# Changing a nanobody against a DsrE family protein

The target is a DsrE family protein from an unclassified Allobranchiibius.

Target sequence: MRIPDDQDPSVVMHLPDQTTLAAGLLSATNMRRELGQETVIEIVVQGAAVRHLCNDSDLSSTIKKTLLHGCTVAACGNSLRAQNLDPQLLIDGINVVPSAVAYVAQRQWRGAAYVRL

Starting nanobody, numbered sequentially along the chain: QVQLVESGGGLVQPGGSLRLSCAASGSFFSIINMGWYRQAPGKQRELVAHITSKGTTGYADSVKGRFTISRDNAKNTVYLQMNSLKPEDTAVYYCNEVMIYYRRGGLVVSPGLGSWGQGTQVTVSS

None of these binders has been made or tested, so every structure and binding effect here is a prediction.

## G112Y

The binder's Gly112, in CDR3, has no steady contact with the target. Which is predicted to bind more tightly, the G112Y mutant or the starting design?

The mutant, which becomes the best design so far. Tyr112 lies against the target's Val97, Pro98 and Tyr103, although the binder's Leu113 loses touch with that tyrosine. The ring probably covers nonpolar surface that glycine could not reach.

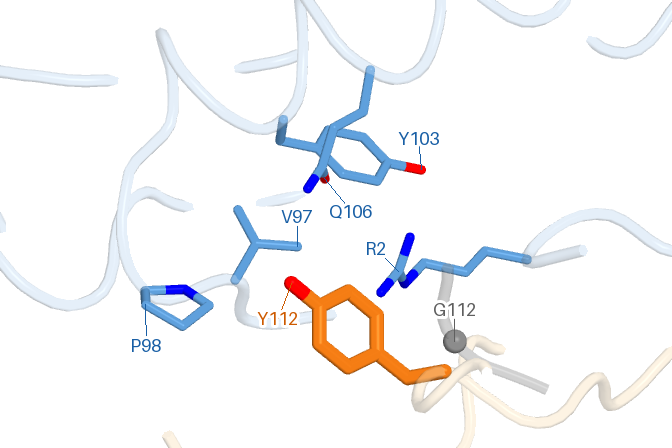
G112Y near the target's Val97, Pro98 and Tyr103, with the old side chain gray, the new one orange and target residues blue. Only one of the repeated predictions is pictured each time, with dashes for its possible hydrogen bonds; the text follows the consensus of the predictions, so the two can differ.

## E97F

The binder's Glu97, in CDR3, only grazes the target's Val96. Which way does predicted affinity move with E97F?

Sharply downward, so Glu97 stays. Phe97 reaches the target's Pro98, but the binder's Thr52 and Lys54 lose hydrogen bonds to the target. The bulky ring may disturb how the binder sits.

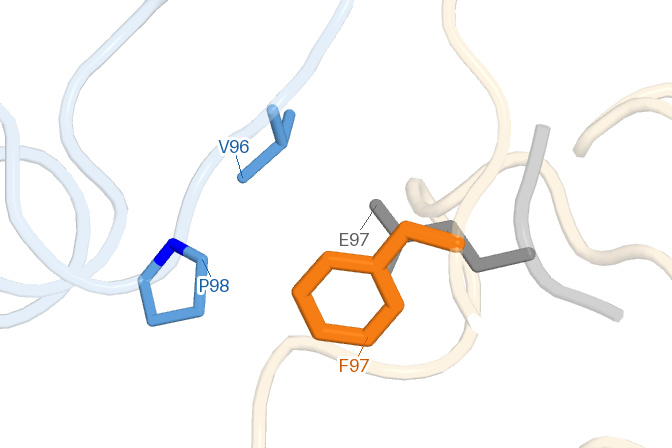
E97F beside the target's Val96 and Pro98.

## R103Y

In CDR3, the binder's Arg103 forms salt bridges with the target's Asp8 and Glu38 and hydrogen-bonds to the Glu38 backbone. How does modelled binding shift, if at all, with R103Y?

It shifts downward, and the change is dropped. Tyr103 still touches and hydrogen-bonds to Glu38, but the salt bridges go, as do bonds from the binder's Thr52 and Thr56 to the target's Asp92. Those distant losses may contribute.

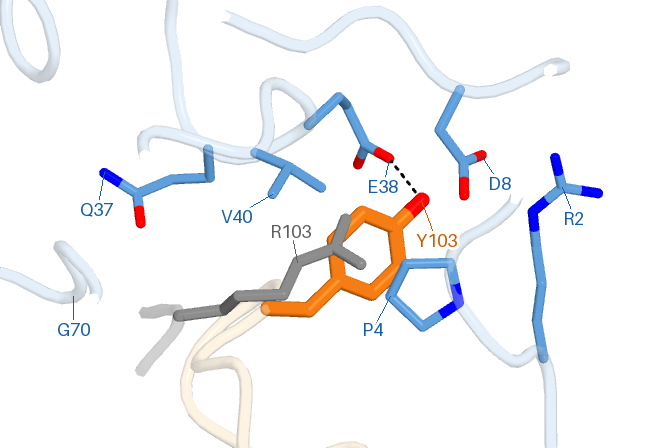
R103Y near the target's Asp8 and Glu38.

## S110A

The binder's Ser110, in CDR3, rests against the target's Ile3. Is the S110A mutant or the best design so far expected to bind more tightly?

Neither; they look equivalent, and serine is retained. Ala110 makes no steady contact, suggesting that the serine's hydroxyl and its contact with Ile3 add little.

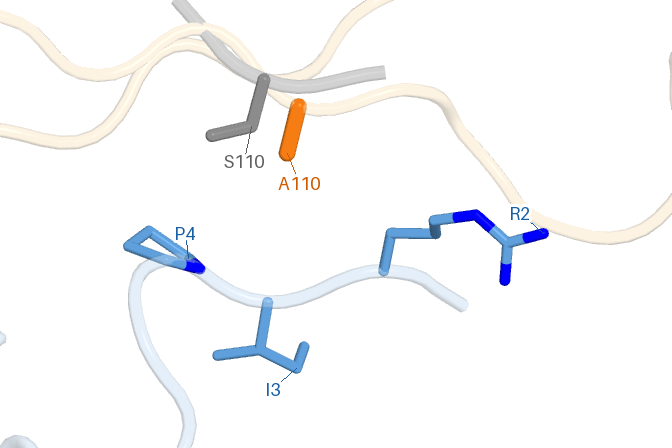
S110A beside the target's Arg2, Ile3 and Pro4.

## S110I

S110I puts a larger, branched residue in place of that same serine next to the target's Ile3. In which direction does computed affinity go?

Steeply downward, so Ser110 remains. Ile110 meets the target's Pro4, but the whole binder shifts, bringing its Arg103 near the like-charged target Arg2 and breaking hydrogen bonds from CDR2. Since alanine is tolerated, size is the likely problem.

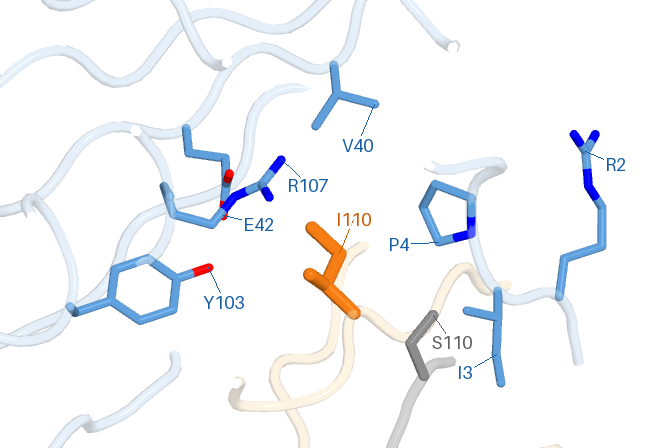
S110I near the target's Arg2, Ile3 and Pro4.

## R103D

R103D reverses the charge of the binder's arginine that pairs with the target's Asp8 and Glu38. Can you tell how predicted binding responds?

It falls a long way, and the mutant is set aside. The model cannot place this binder reliably, so its contacts are unknown. Repulsion between aspartate and the target's acidic side chains is a plausible cause.

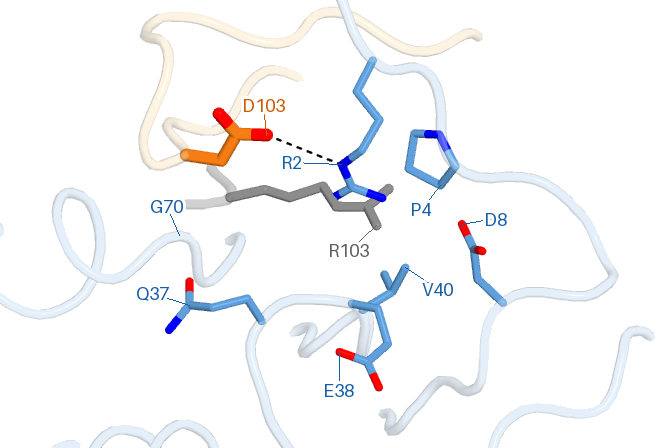
R103D near the target's Asp8 and Glu38.

## R103I

R103I gives the binder a nonpolar residue in place of the arginine bridging to the target's Asp8 and Glu38. Which has the tighter predicted binding, this mutant or the best design so far?

The mutant, and R103I is carried forward. Ile103 only brushes the target's Arg32, Gln37 to Val40, and Gly70, so the contacts do not explain the gain. The salt bridges appear dispensable, and their loss alone cannot account for the tyrosine result. A compact, uncharged side chain may simply fit more easily.

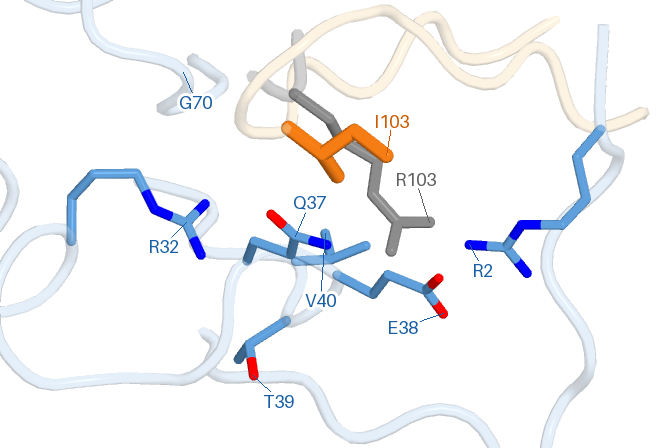
R103I near the target's Arg32, Gln37, Glu38, Val40 and Gly70.

## K54Y

The binder's Lys54, in CDR2, hydrogen-bonds to the backbone of the target's Gln88 and Leu90 and leans on Asp92. Where does K54Y take the predicted affinity?

Far downward, so lysine stays. No dependable binding position emerges for the mutant. A rigid ring may be unable to reach the backbone as lysine does.

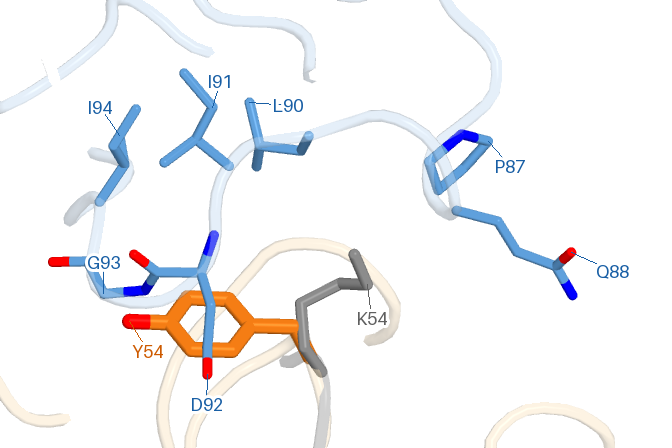
K54Y laid onto the earlier design's pose, near the target's Gln88, Leu90 and Asp92.

## V109T

The binder's Val109, in CDR3, touches the target's Met1. What shift, if any, does V109T bring to modelled binding?

A downward one, and valine is kept. Thr109 merely skims the target's Arg2, Ile3 and Pro4, and the binder's Val108 loses Ile3. Threonine has nearly valine's shape, so its hydroxyl probably suits this greasy spot less well than a methyl group.

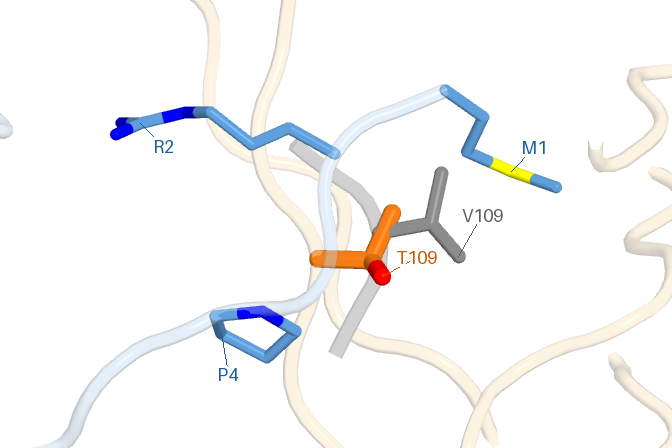
V109T near the target's Met1, Arg2 and Pro4.

## I31Y

In CDR1, the binder's Ile31 sits against the target's Pro87, Leu90 and Val96. Compare the I31Y mutant with the best design so far: which is predicted to hold the target more tightly?

The mutant, which takes over as the best design so far. Tyr31 keeps Pro87 and Val96, trades Leu90 for Leu80, and hydrogen-bonds to the target's Leu85 backbone. The binder's Ser27 and Ser30 also gain contacts. The larger ring probably fills this hydrophobic patch better.

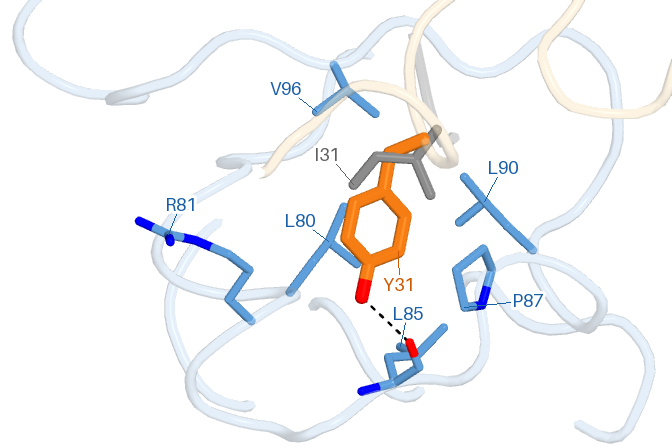
I31Y among the target's Leu80, Leu85, Pro87, Leu90 and Val96.

## R104G

The binder's Arg104, in CDR3, lies against the target's Gln37. Which way does computed affinity move with R104G?

Nowhere much, and Arg104 stays. Gly104 forms a backbone-to-backbone hydrogen bond with Gln37, while the binder's Tyr102 loses the target's Gly93. Either these effects offset each other or the side chain matters little.

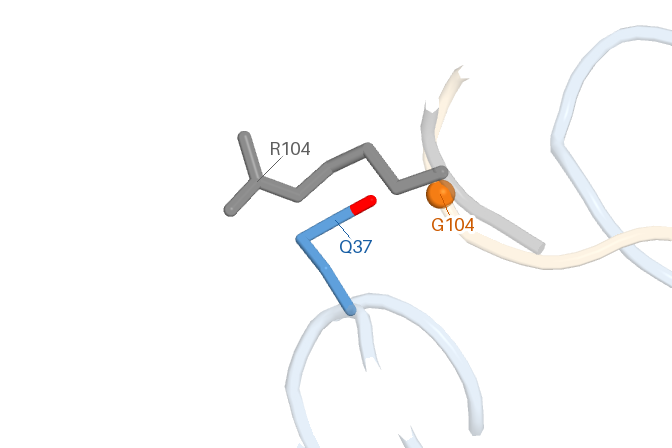
R104G beside the target's Gln37.

## K54Y on the later design

With Tyr31 now in the binder, Lys54 still bonds to the backbone of the target's Gln88 and Leu90, and touches Gln88 and Asp92. How does K54Y shift predicted binding here?

It shifts downward, though less drastically than before, and is again discarded. Tyr54 rests on Asp92 but makes no hydrogen bond to the backbone, which is the likely cost.

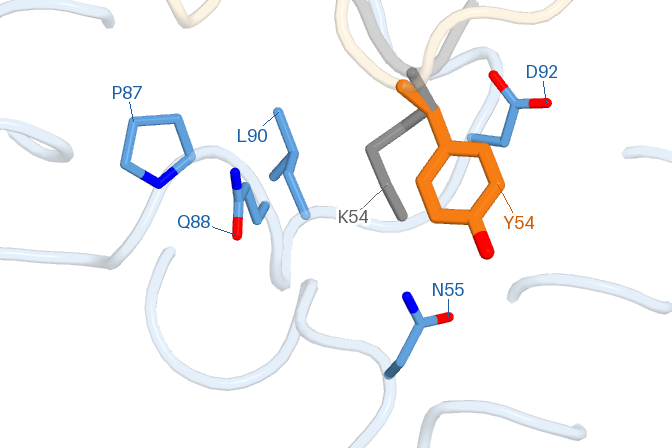
K54Y near the target's Pro87, Gln88, Leu90 and Asp92.

## K54Q

K54Q puts a neutral amide in place of the binder's lysine that bonds to the target's Gln88 and Leu90 backbone. Is the mutant or the best design so far the tighter binder in the model?

The mutant, so Gln54 is carried forward. It hydrogen-bonds to the backbone of the target's Pro87 and keeps touching Asp92, while the binder's Tyr31 settles against the target's Leu85. The position seems to need a flexible hydrogen-bond donor more than a positive charge.

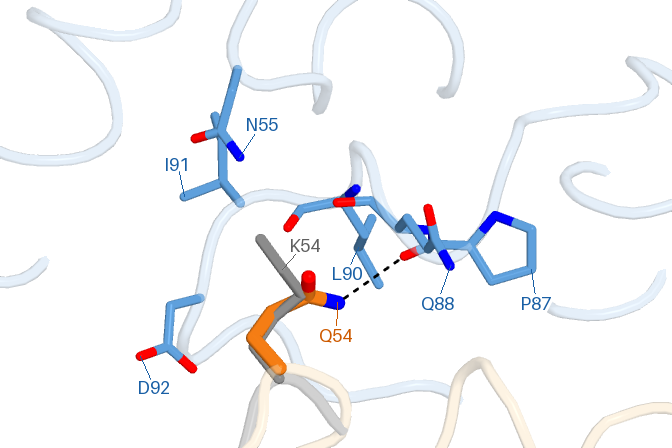
K54Q near the target's Pro87, Gln88, Leu90 and Asp92.

## R104K

R104K keeps the charge of the binder's arginine that touches the target's Gln37. In which direction does expected affinity move?

It stays about level, and arginine is retained. Lys104 touches Gln37 too. With glycine also tolerated, this position appears undemanding.

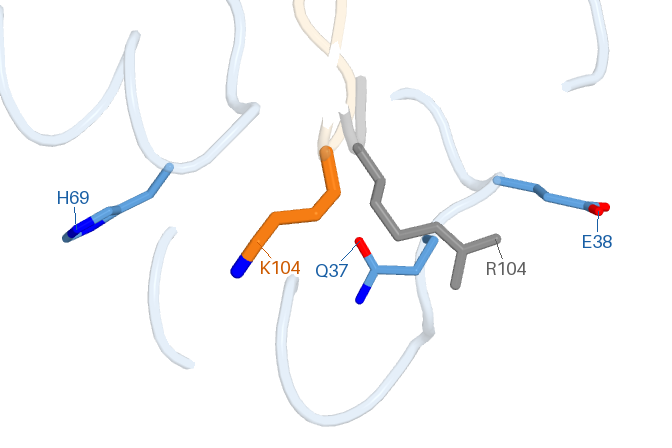
R104K near the target's Gln37, Glu38 and His69.

## Y31W

The binder's Tyr31 contacts the target's Leu80, Leu85, Pro87 and Val96 and bonds to the Leu85 backbone. Does Y31W shift predicted binding, and if so, how?

It hardly shifts, so Tyr31 stays. Trp31 also reaches the target's Asp86 and Leu90 but gives up the hydrogen bond, and the binder's Ser27, Ile32 and Asn33 lose contacts. The wider coverage probably just balances those losses.

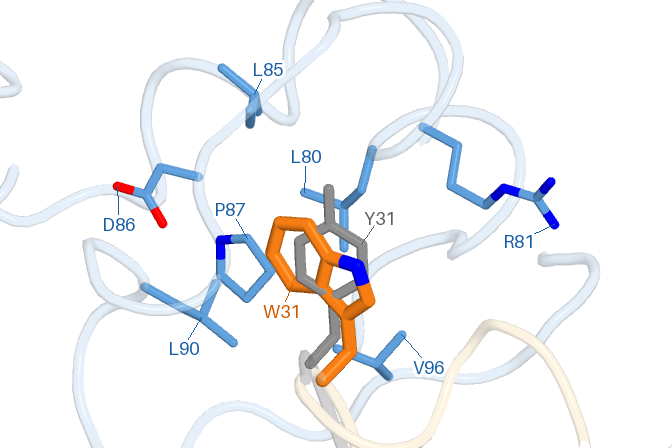
Y31W among the target's Leu80, Leu85, Asp86, Pro87, Leu90 and Val96.

## T52P

The binder's Thr52, in CDR2, hydrogen-bonds to the target's Asp92. Which is predicted to bind more tightly, the T52P mutant or the best design so far?

The best design so far, by a wide margin, so Thr52 remains. Pro52 scarcely reaches Asp92, and the binder's Gln54 and Thr56 lose their hold on it too. Proline cannot donate a hydrogen bond and may also distort the loop.

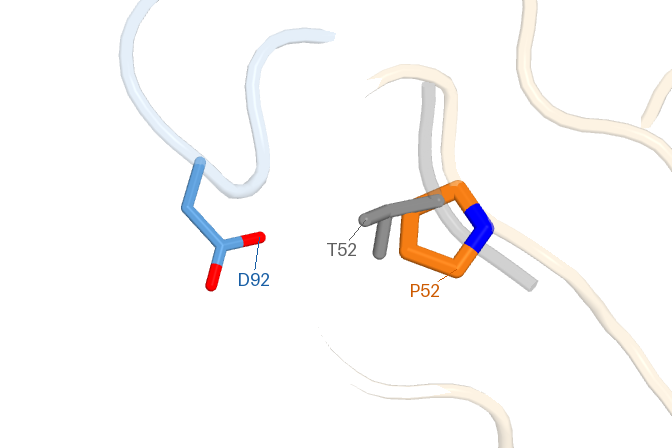
T52P beside the target's Asp92.

## What this target wants from a binder

The best design overall combines G112Y, R103I, I31Y and K54Q. It is predicted to bind far better than the starting design, with a confidently modelled interface.

Final sequence: QVQLVESGGGLVQPGGSLRLSCAASGSFFSYINMGWYRQAPGKQRELVAHITSQGTTGYADSVKGRFTISRDNAKNTVYLQMNSLKPEDTAVYYCNEVMIYYIRGGLVVSPYLGSWGQGTQVTVSS

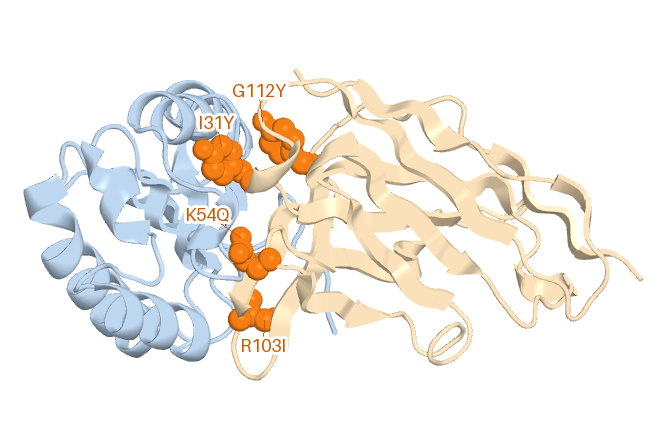
The final complex, with the target pale blue, the binder pale orange and side chains that differ from the start shown as orange spheres.

The predictions favor aromatic rings on the target's nonpolar patches: tyrosine or tryptophan at binder position 31, against Leu80, Pro87 and Val96, and tyrosine at 112, against Val97 and Pro98. Around the target's Pro87 to Asp92 they favor hydrogen-bond donors, supplied by the binder's Thr52, Gln54 and Thr56. The binder's Phe28, Asn33, Met99 to Tyr102, and Val108 also carry the modelled interface, though none is varied here.

Elsewhere in the binder, the predictions favor isoleucine at 103, valine over threonine at 109 and a small residue at 110, while 104 accepts arginine, lysine or glycine. They argue against proline at 52, tyrosine at 54, phenylalanine at 97, isoleucine at 110, and tyrosine or especially aspartate at 103.